Target, MIP18 family-like domain-containing protein: MAGTPEQPAVTTEVAPDATVKPEDVIEVLRQCFDPEIPVNIIDLGLVYDIAIKPARVDVKMTLTALGCPMAADVMADVRDHLLTLPGIADAGVDIVYEPVWTPERMSEEARWELGMV

Starting nanobody (numbered sequentially along the chain): DVQLVESGGGLVQAGGSLGLSCAASGTFSRALFAGWYRQAPGKQREMVATSLGNGSINYADSAKGRFTISRDNAKNTVYLQMNSLKPEDTAVYYCNYLVMLTEEDIEVYWGQGTQVTVSS

Backbone model:
């Protein structure tokens, strides 16, 4: 069987003394959804980078549309979810538009849910 | 170019029923998901019901047991049957579609909205 298209990996950087693991951050981010496409931001491939420090998490992500008027609401929601991680006192969310998001960044599950194959 | 046309809104008394429809027309390869959203005055647009491409259906808690989403994919039309309507269901209702324009190009389209007003 030919391999399925691979979802690009989220780049993670973890500080030496951090107690929060990348998988914990990713699981929290799976509870955050795109405002137009009812799929979580991890499965859509919107999260590009996660940087984890002992009491702080920074996320770099994109949105599916340039100039989305909901960007601030999404950033606030993601930040609020990140602050639920044990030991995290602060969080940052940076919306970027490079590299350009394409549907190829979606997980296999997201593609199946949306009926793409 | 894709256009969505909602219909079926109006004024109804509390406890009543209303059926909405939304037809997608234009040039696209296929429809991926469709949904219904609503926006009451002074509030953010919120999801009411979605029908995903794999057949999954989701409802907001406020809609469960009262509203039913369905689709006719041959007509590219999504429906929302609303029963046991309450004054708090008063809002402008919007449909949306995620469509595949090409293998690498997907896009969300929105209808212009239809008013639903539920009087007590």

All structures and outcomes below were computed rather than measured.

## Variant 1

Upon mutation of the starting template with G53W and N96S, the complex was predicted to form far less readily. In CDR2, G53 had made a backbone-to-backbone hydrogen bond with target E113, while binder N96 grazed target E36. The variant could not be placed reliably; tryptophan may have crowded the close backbone approach.

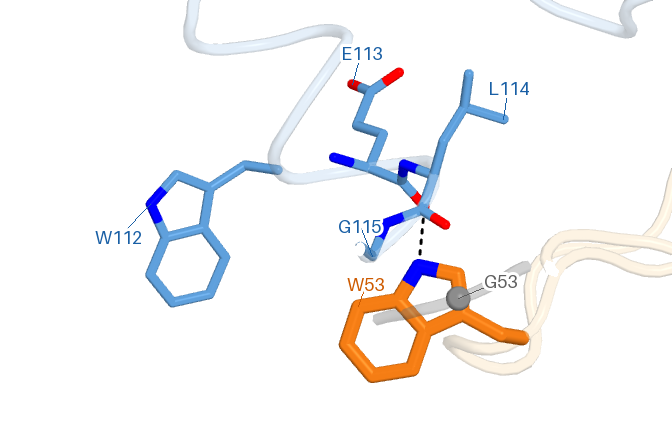
G53W near target W112, E113 and L114, with the old side chain gray, the new one orange and target residues blue. Dashes in these pictures mark polar contacts in a single prediction; some don't hold up in repeat predictions, and the text doesn't count them.

## Variant 2

In mutant T50I/N54W/I106F, predicted binding was greatly diminished. The original residues had rested against target P38, W112/E113 and P103, respectively. All three grew, suggesting crowding, but no dependable structure emerged.

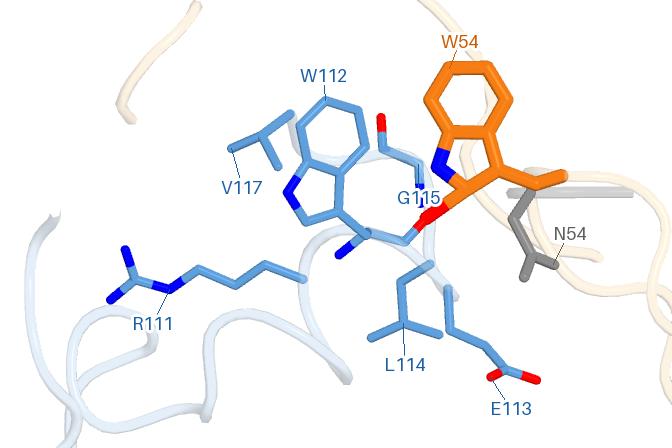
N54W beside target W112, E113 and G115.

## Variant 3

F33L/N54D/I106F appeared detrimental to modelled binding. Binder L33 only skimmed target I37, P38 and L114, where phenylalanine had packed. D54 lost target W112 and brought a negative charge near target E113. These changes apparently outweighed the wider reach of F106, which extended beyond target P103 to I37, W101, M106 and M116.

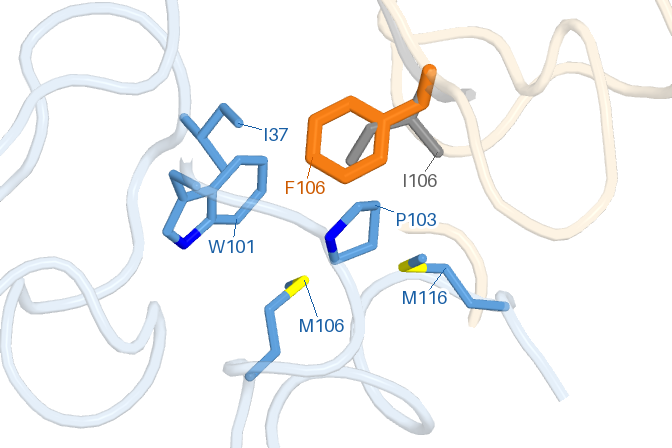
I106F among target I37, W101, P103, M106 and M116.

## Variant 4

E104I/I106W gave a worse predicted binder. In CDR3, I104 removed a like-charge pairing with target E104 but found no steady contact, and W106 added target M106 and M116. Binder R30 and M100 both lost contact with target M116, suggesting that the indole displaced them.

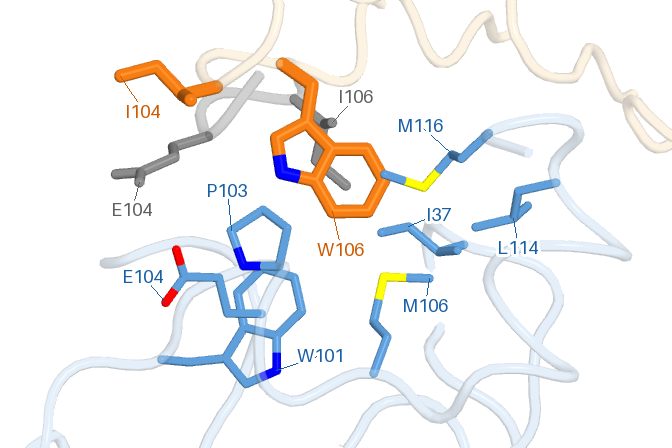
I106W and E104I near target P103, E104, M106 and M116.

## Variant 5

In summary, L32I/F33R/G53L was a large predicted setback. In CDR1, L32 and F33 had together covered target I37, P38, L114 and M116. No reliable complex emerged, but burying arginine's charge against this hydrophobic surface was a plausible cost.

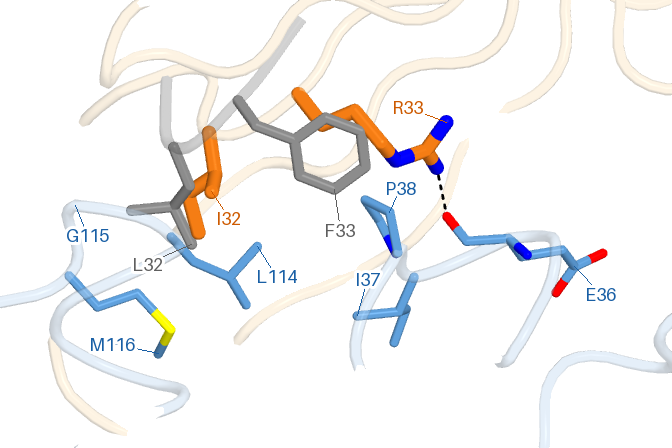
F33R and L32I facing target I37, P38, L114 and M116.

## Variant 6

Upon L32I/N54S, the complex was expected to form less readily. Binder I32 still contacted target L114 and M116. S54 lost packing against target W112 but added a hydrogen bond to the target E113 backbone, and binder G53 gained one to target L114. The lost packing may have mattered, although these mixed changes did not clearly explain the decline.

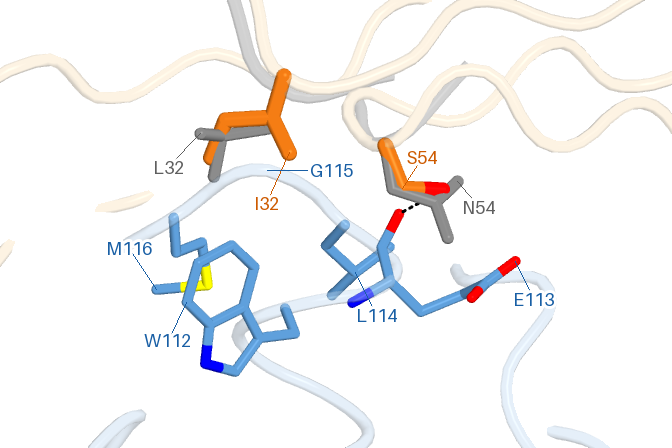
N54S and L32I near target W112, E113, L114 and M116.

## Variant 7

Mutant N54Y/L98V showed diminished binding in the prediction. Tyrosine added bulk beside target W112 and E113, while valine shortened a side chain that had reached target I37 and L114. Without a trustworthy structure, neither could be singled out.

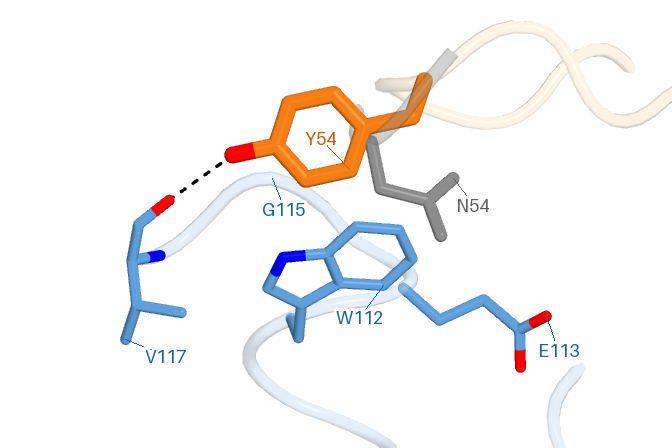
N54Y beside target W112 and E113.

## Variant 8

L32F/M100Y/V108Y appeared highly detrimental to predicted binding. Binder L32 and M100 had shared target M116, and V108 had lain against target E36 and I37. The aromatic replacements may have been too large, though their placement was uncertain.

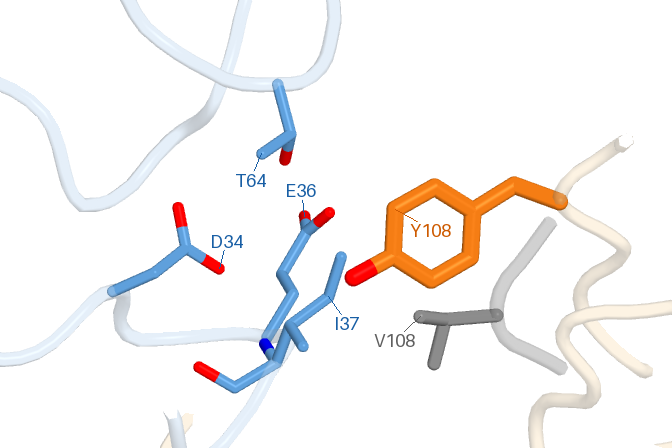
V108Y near target D34, E36 and I37.

## Variant 9

G53N/N54V yielded a worse binder by computation. Both original residues had bonded to target E113 through their backbones. Losing glycine's flexibility beside a branched valine may have distorted this turn, but no convincing complex was obtained.

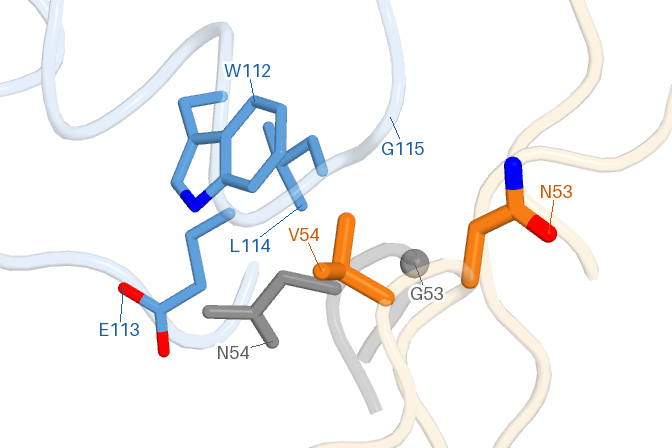
N54V and G53N beside target W112, E113 and L114.

## Variant 10

Overall, L52I/G53D/L98I was a major computed setback. Binder L52 had touched target E113, and L98 target I37 and L114. The new geometry was unresolved; aspartate near the target's acidic E113 and altered leucine branching were both possible causes.

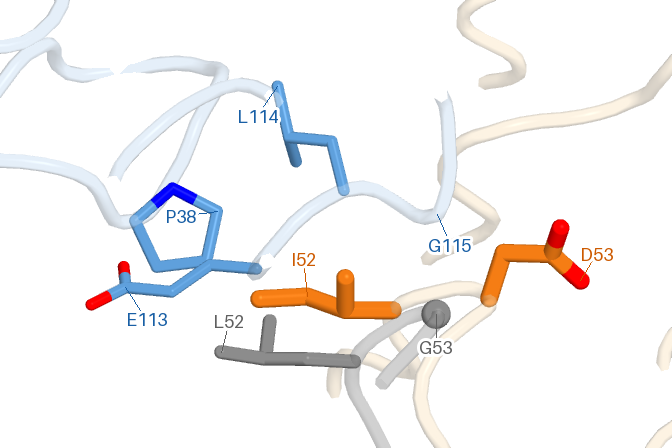
L52I and G53D near target P38, E113 and L114.

## Variant 11

Upon R30W/E104Y, the modelled complex formed less readily. Binder R30 had hydrogen-bonded to the backbone of target G115 and M116, which tryptophan could probably not reproduce. Removing the charge near target E104 evidently did not compensate, although the variant's contacts remained unknown.

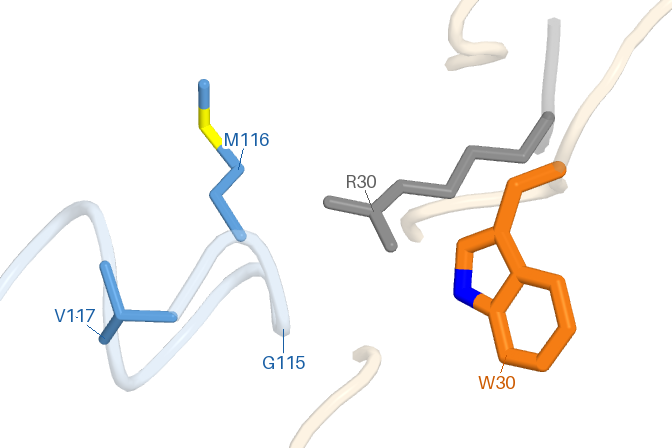
R30W beside target G115, M116 and V117.

## Variant 12

In mutant N54M/E104K/I106P, computed binding was diminished. Lysine could in principle attract target E104, but proline may have bent CDR3 away from target P103, and methionine may have fitted poorly beside target W112. No reliable structure distinguished these possibilities.

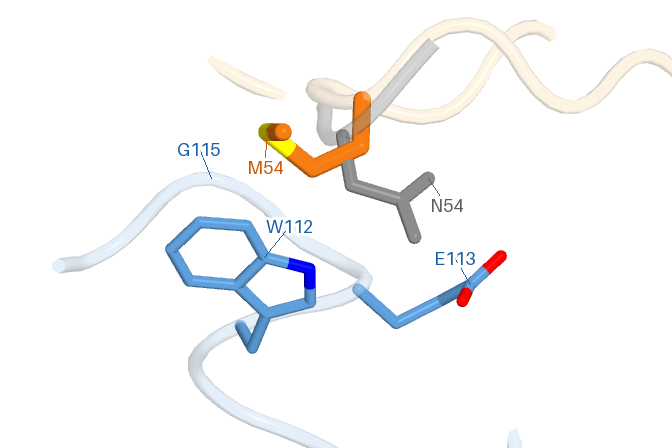
N54M near target W112, E113 and G115.

## Variant 13

F33I/G53S/L98N appeared strongly detrimental to modelled binding. Binder F33 and L98 had both packed against target I37 and L114, so a polar asparagine probably weakened this hydrophobic cluster. The variant's own placement was uncertain, and the starting design remained the template.

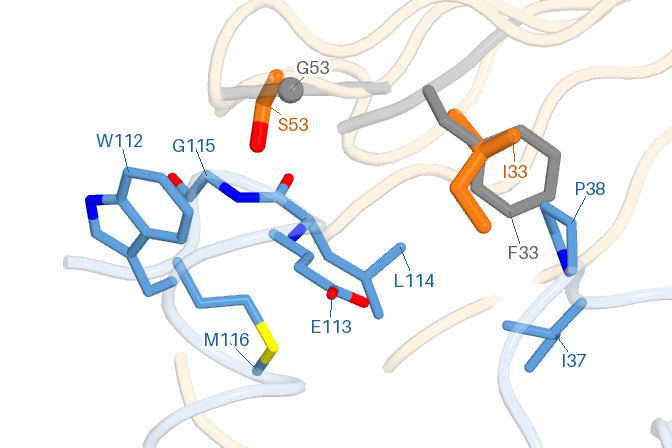
F33I and G53S, laid onto the template's pose, near target I37, P38, E113 and L114.

## Variant 14

A31T/L52F/N54S produced a better predicted binder and became the template. Whereas L52 had contacted only target E113, F52 also reached target P38 and L114; binder T31 merely brushed the latter. S54 kept target W112 and added a hydrogen bond to the target E113 backbone. Binder S56 also bonded to that glutamate, while G53 lost its bond there and R30 lost its bond to target M116.

Since N54S had also featured in the poorer variant 6, the ring bridging the target's loop and helix was a plausible contributor, though it was not tested alone.

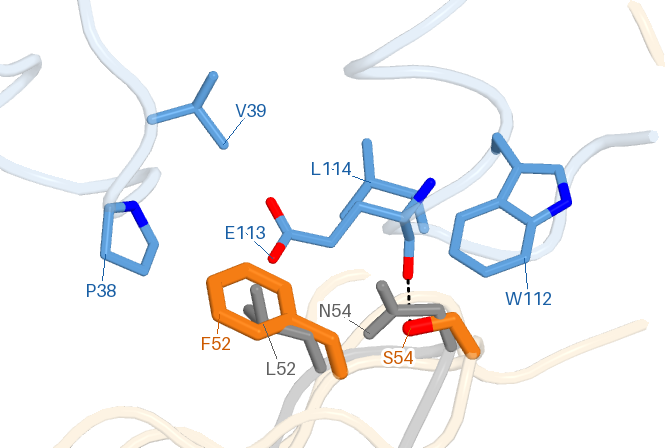
N54S and L52F against target P38, W112, E113 and L114.

## Variant 15

Taken together, T50S/S54Y was a large predicted setback. Serine removed a methyl group beside target P38, and tyrosine replaced the small side chain bonded to the target E113 backbone. No dependable complex emerged, but the result again suggested limited room at binder position 54.

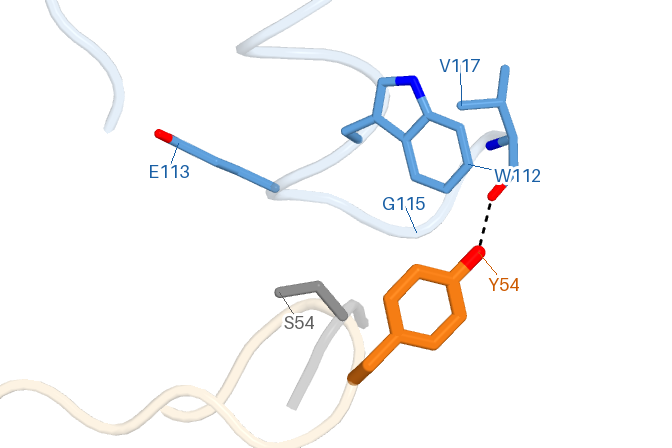
S54Y beside target W112 and E113.

## Variant 16

Upon T50E/G53L/E104V, the complex was predicted to form far less readily. Glutamate introduced charge where T50 had met target P38, and leucine added bulk where G53 had skirted target E113, L114 and G115. Either could have outweighed removing the repulsion with target E104, though the structure was unresolved.

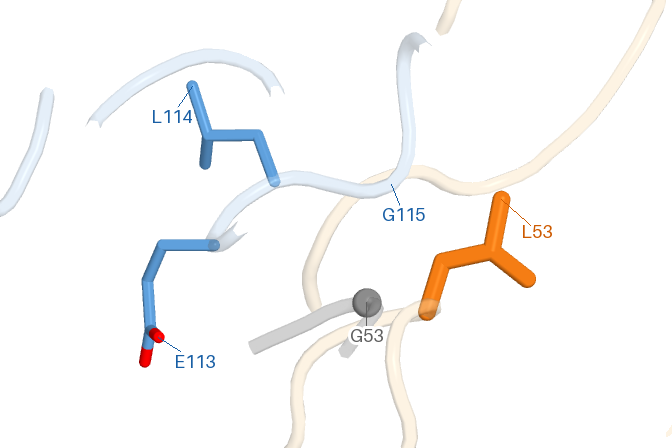
G53L near target E113, L114 and G115.

## Variant 17

F33L/N58K appeared beneficial to predicted binding, and both mutations entered the template. Binder L33 packed against target P38 and L114 but no longer I37. K58 lightly touched target F33 and P38, where asparagine had made no steady contact, and binder I106 gained target W101. Leucine packed more closely than in variant 3, perhaps helped by binder F52, but the contacts did not fully explain the gain.

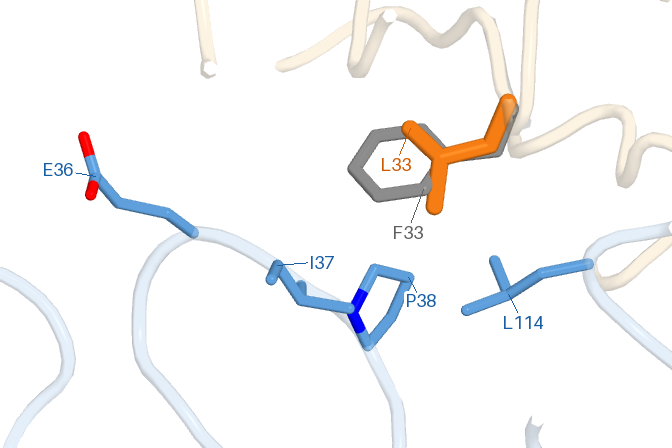
F33L facing target I37, P38 and L114.

## Variant 18

S54N/S56R/V108P made a worse binder in the prediction. R56 replaced a hydrogen bond to target E113 with a salt bridge, and binder G53 regained its bond there, but N54 lacked serine's extra backbone contact. P108 still touched target E36, yet binder N96 lost its bond to that residue's backbone, possibly because proline shifted CDR3.

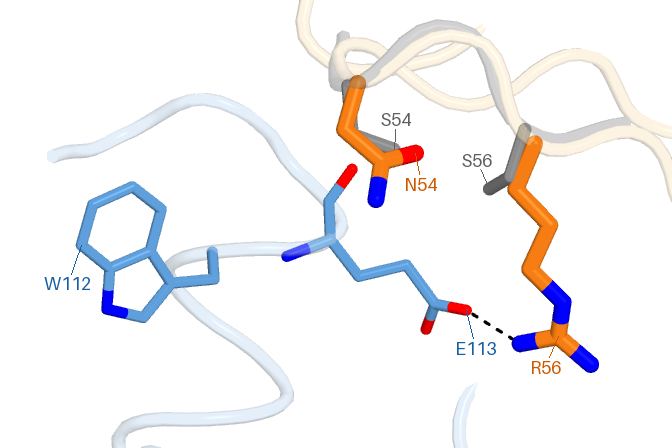
S54N and S56R beside target W112 and E113.

## Final design and target preferences

Variant 17, carrying A31T, F33L, L52F, N54S and N58K, was the best design. It was predicted to bind far better than the start, with moderate confidence in its interface.

Final sequence: DVQLVESGGGLVQAGGSLGLSCAASGTFSRTLLAGWYRQAPGKQREMVATSFGSGSIKYADSAKGRFTISRDNAKNTVYLQMNSLKPEDTAVYYCNYLVMLTEEDIEVYWGQGTQVTVSS

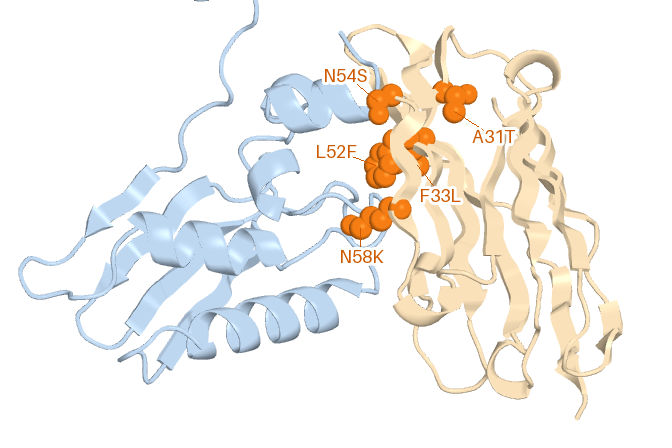
The final complex, with the target pale blue, the binder pale orange and side chains differing from the start as orange spheres.

The predictions favored hydrophobic coverage of target I37, P38, L114 and M116, supplied by binder L32, L33, T50, L98, M100 and an aromatic F52. Binder I106 covered target W101 and P103. Polar groups surrounded this core: binder S54 and S56 bonded to target E113, R30 to the target G115 backbone, and Y37, N96 and W110 to target E36, against which binder V108 packed.

The predictions disfavored variants that replaced binder G53, put bulky or acidic residues at 54, introduced charge at 33 or 50, altered L98, or placed aromatics or proline at 106 or 108. Because every variant combined mutations, these preferences remained inferences.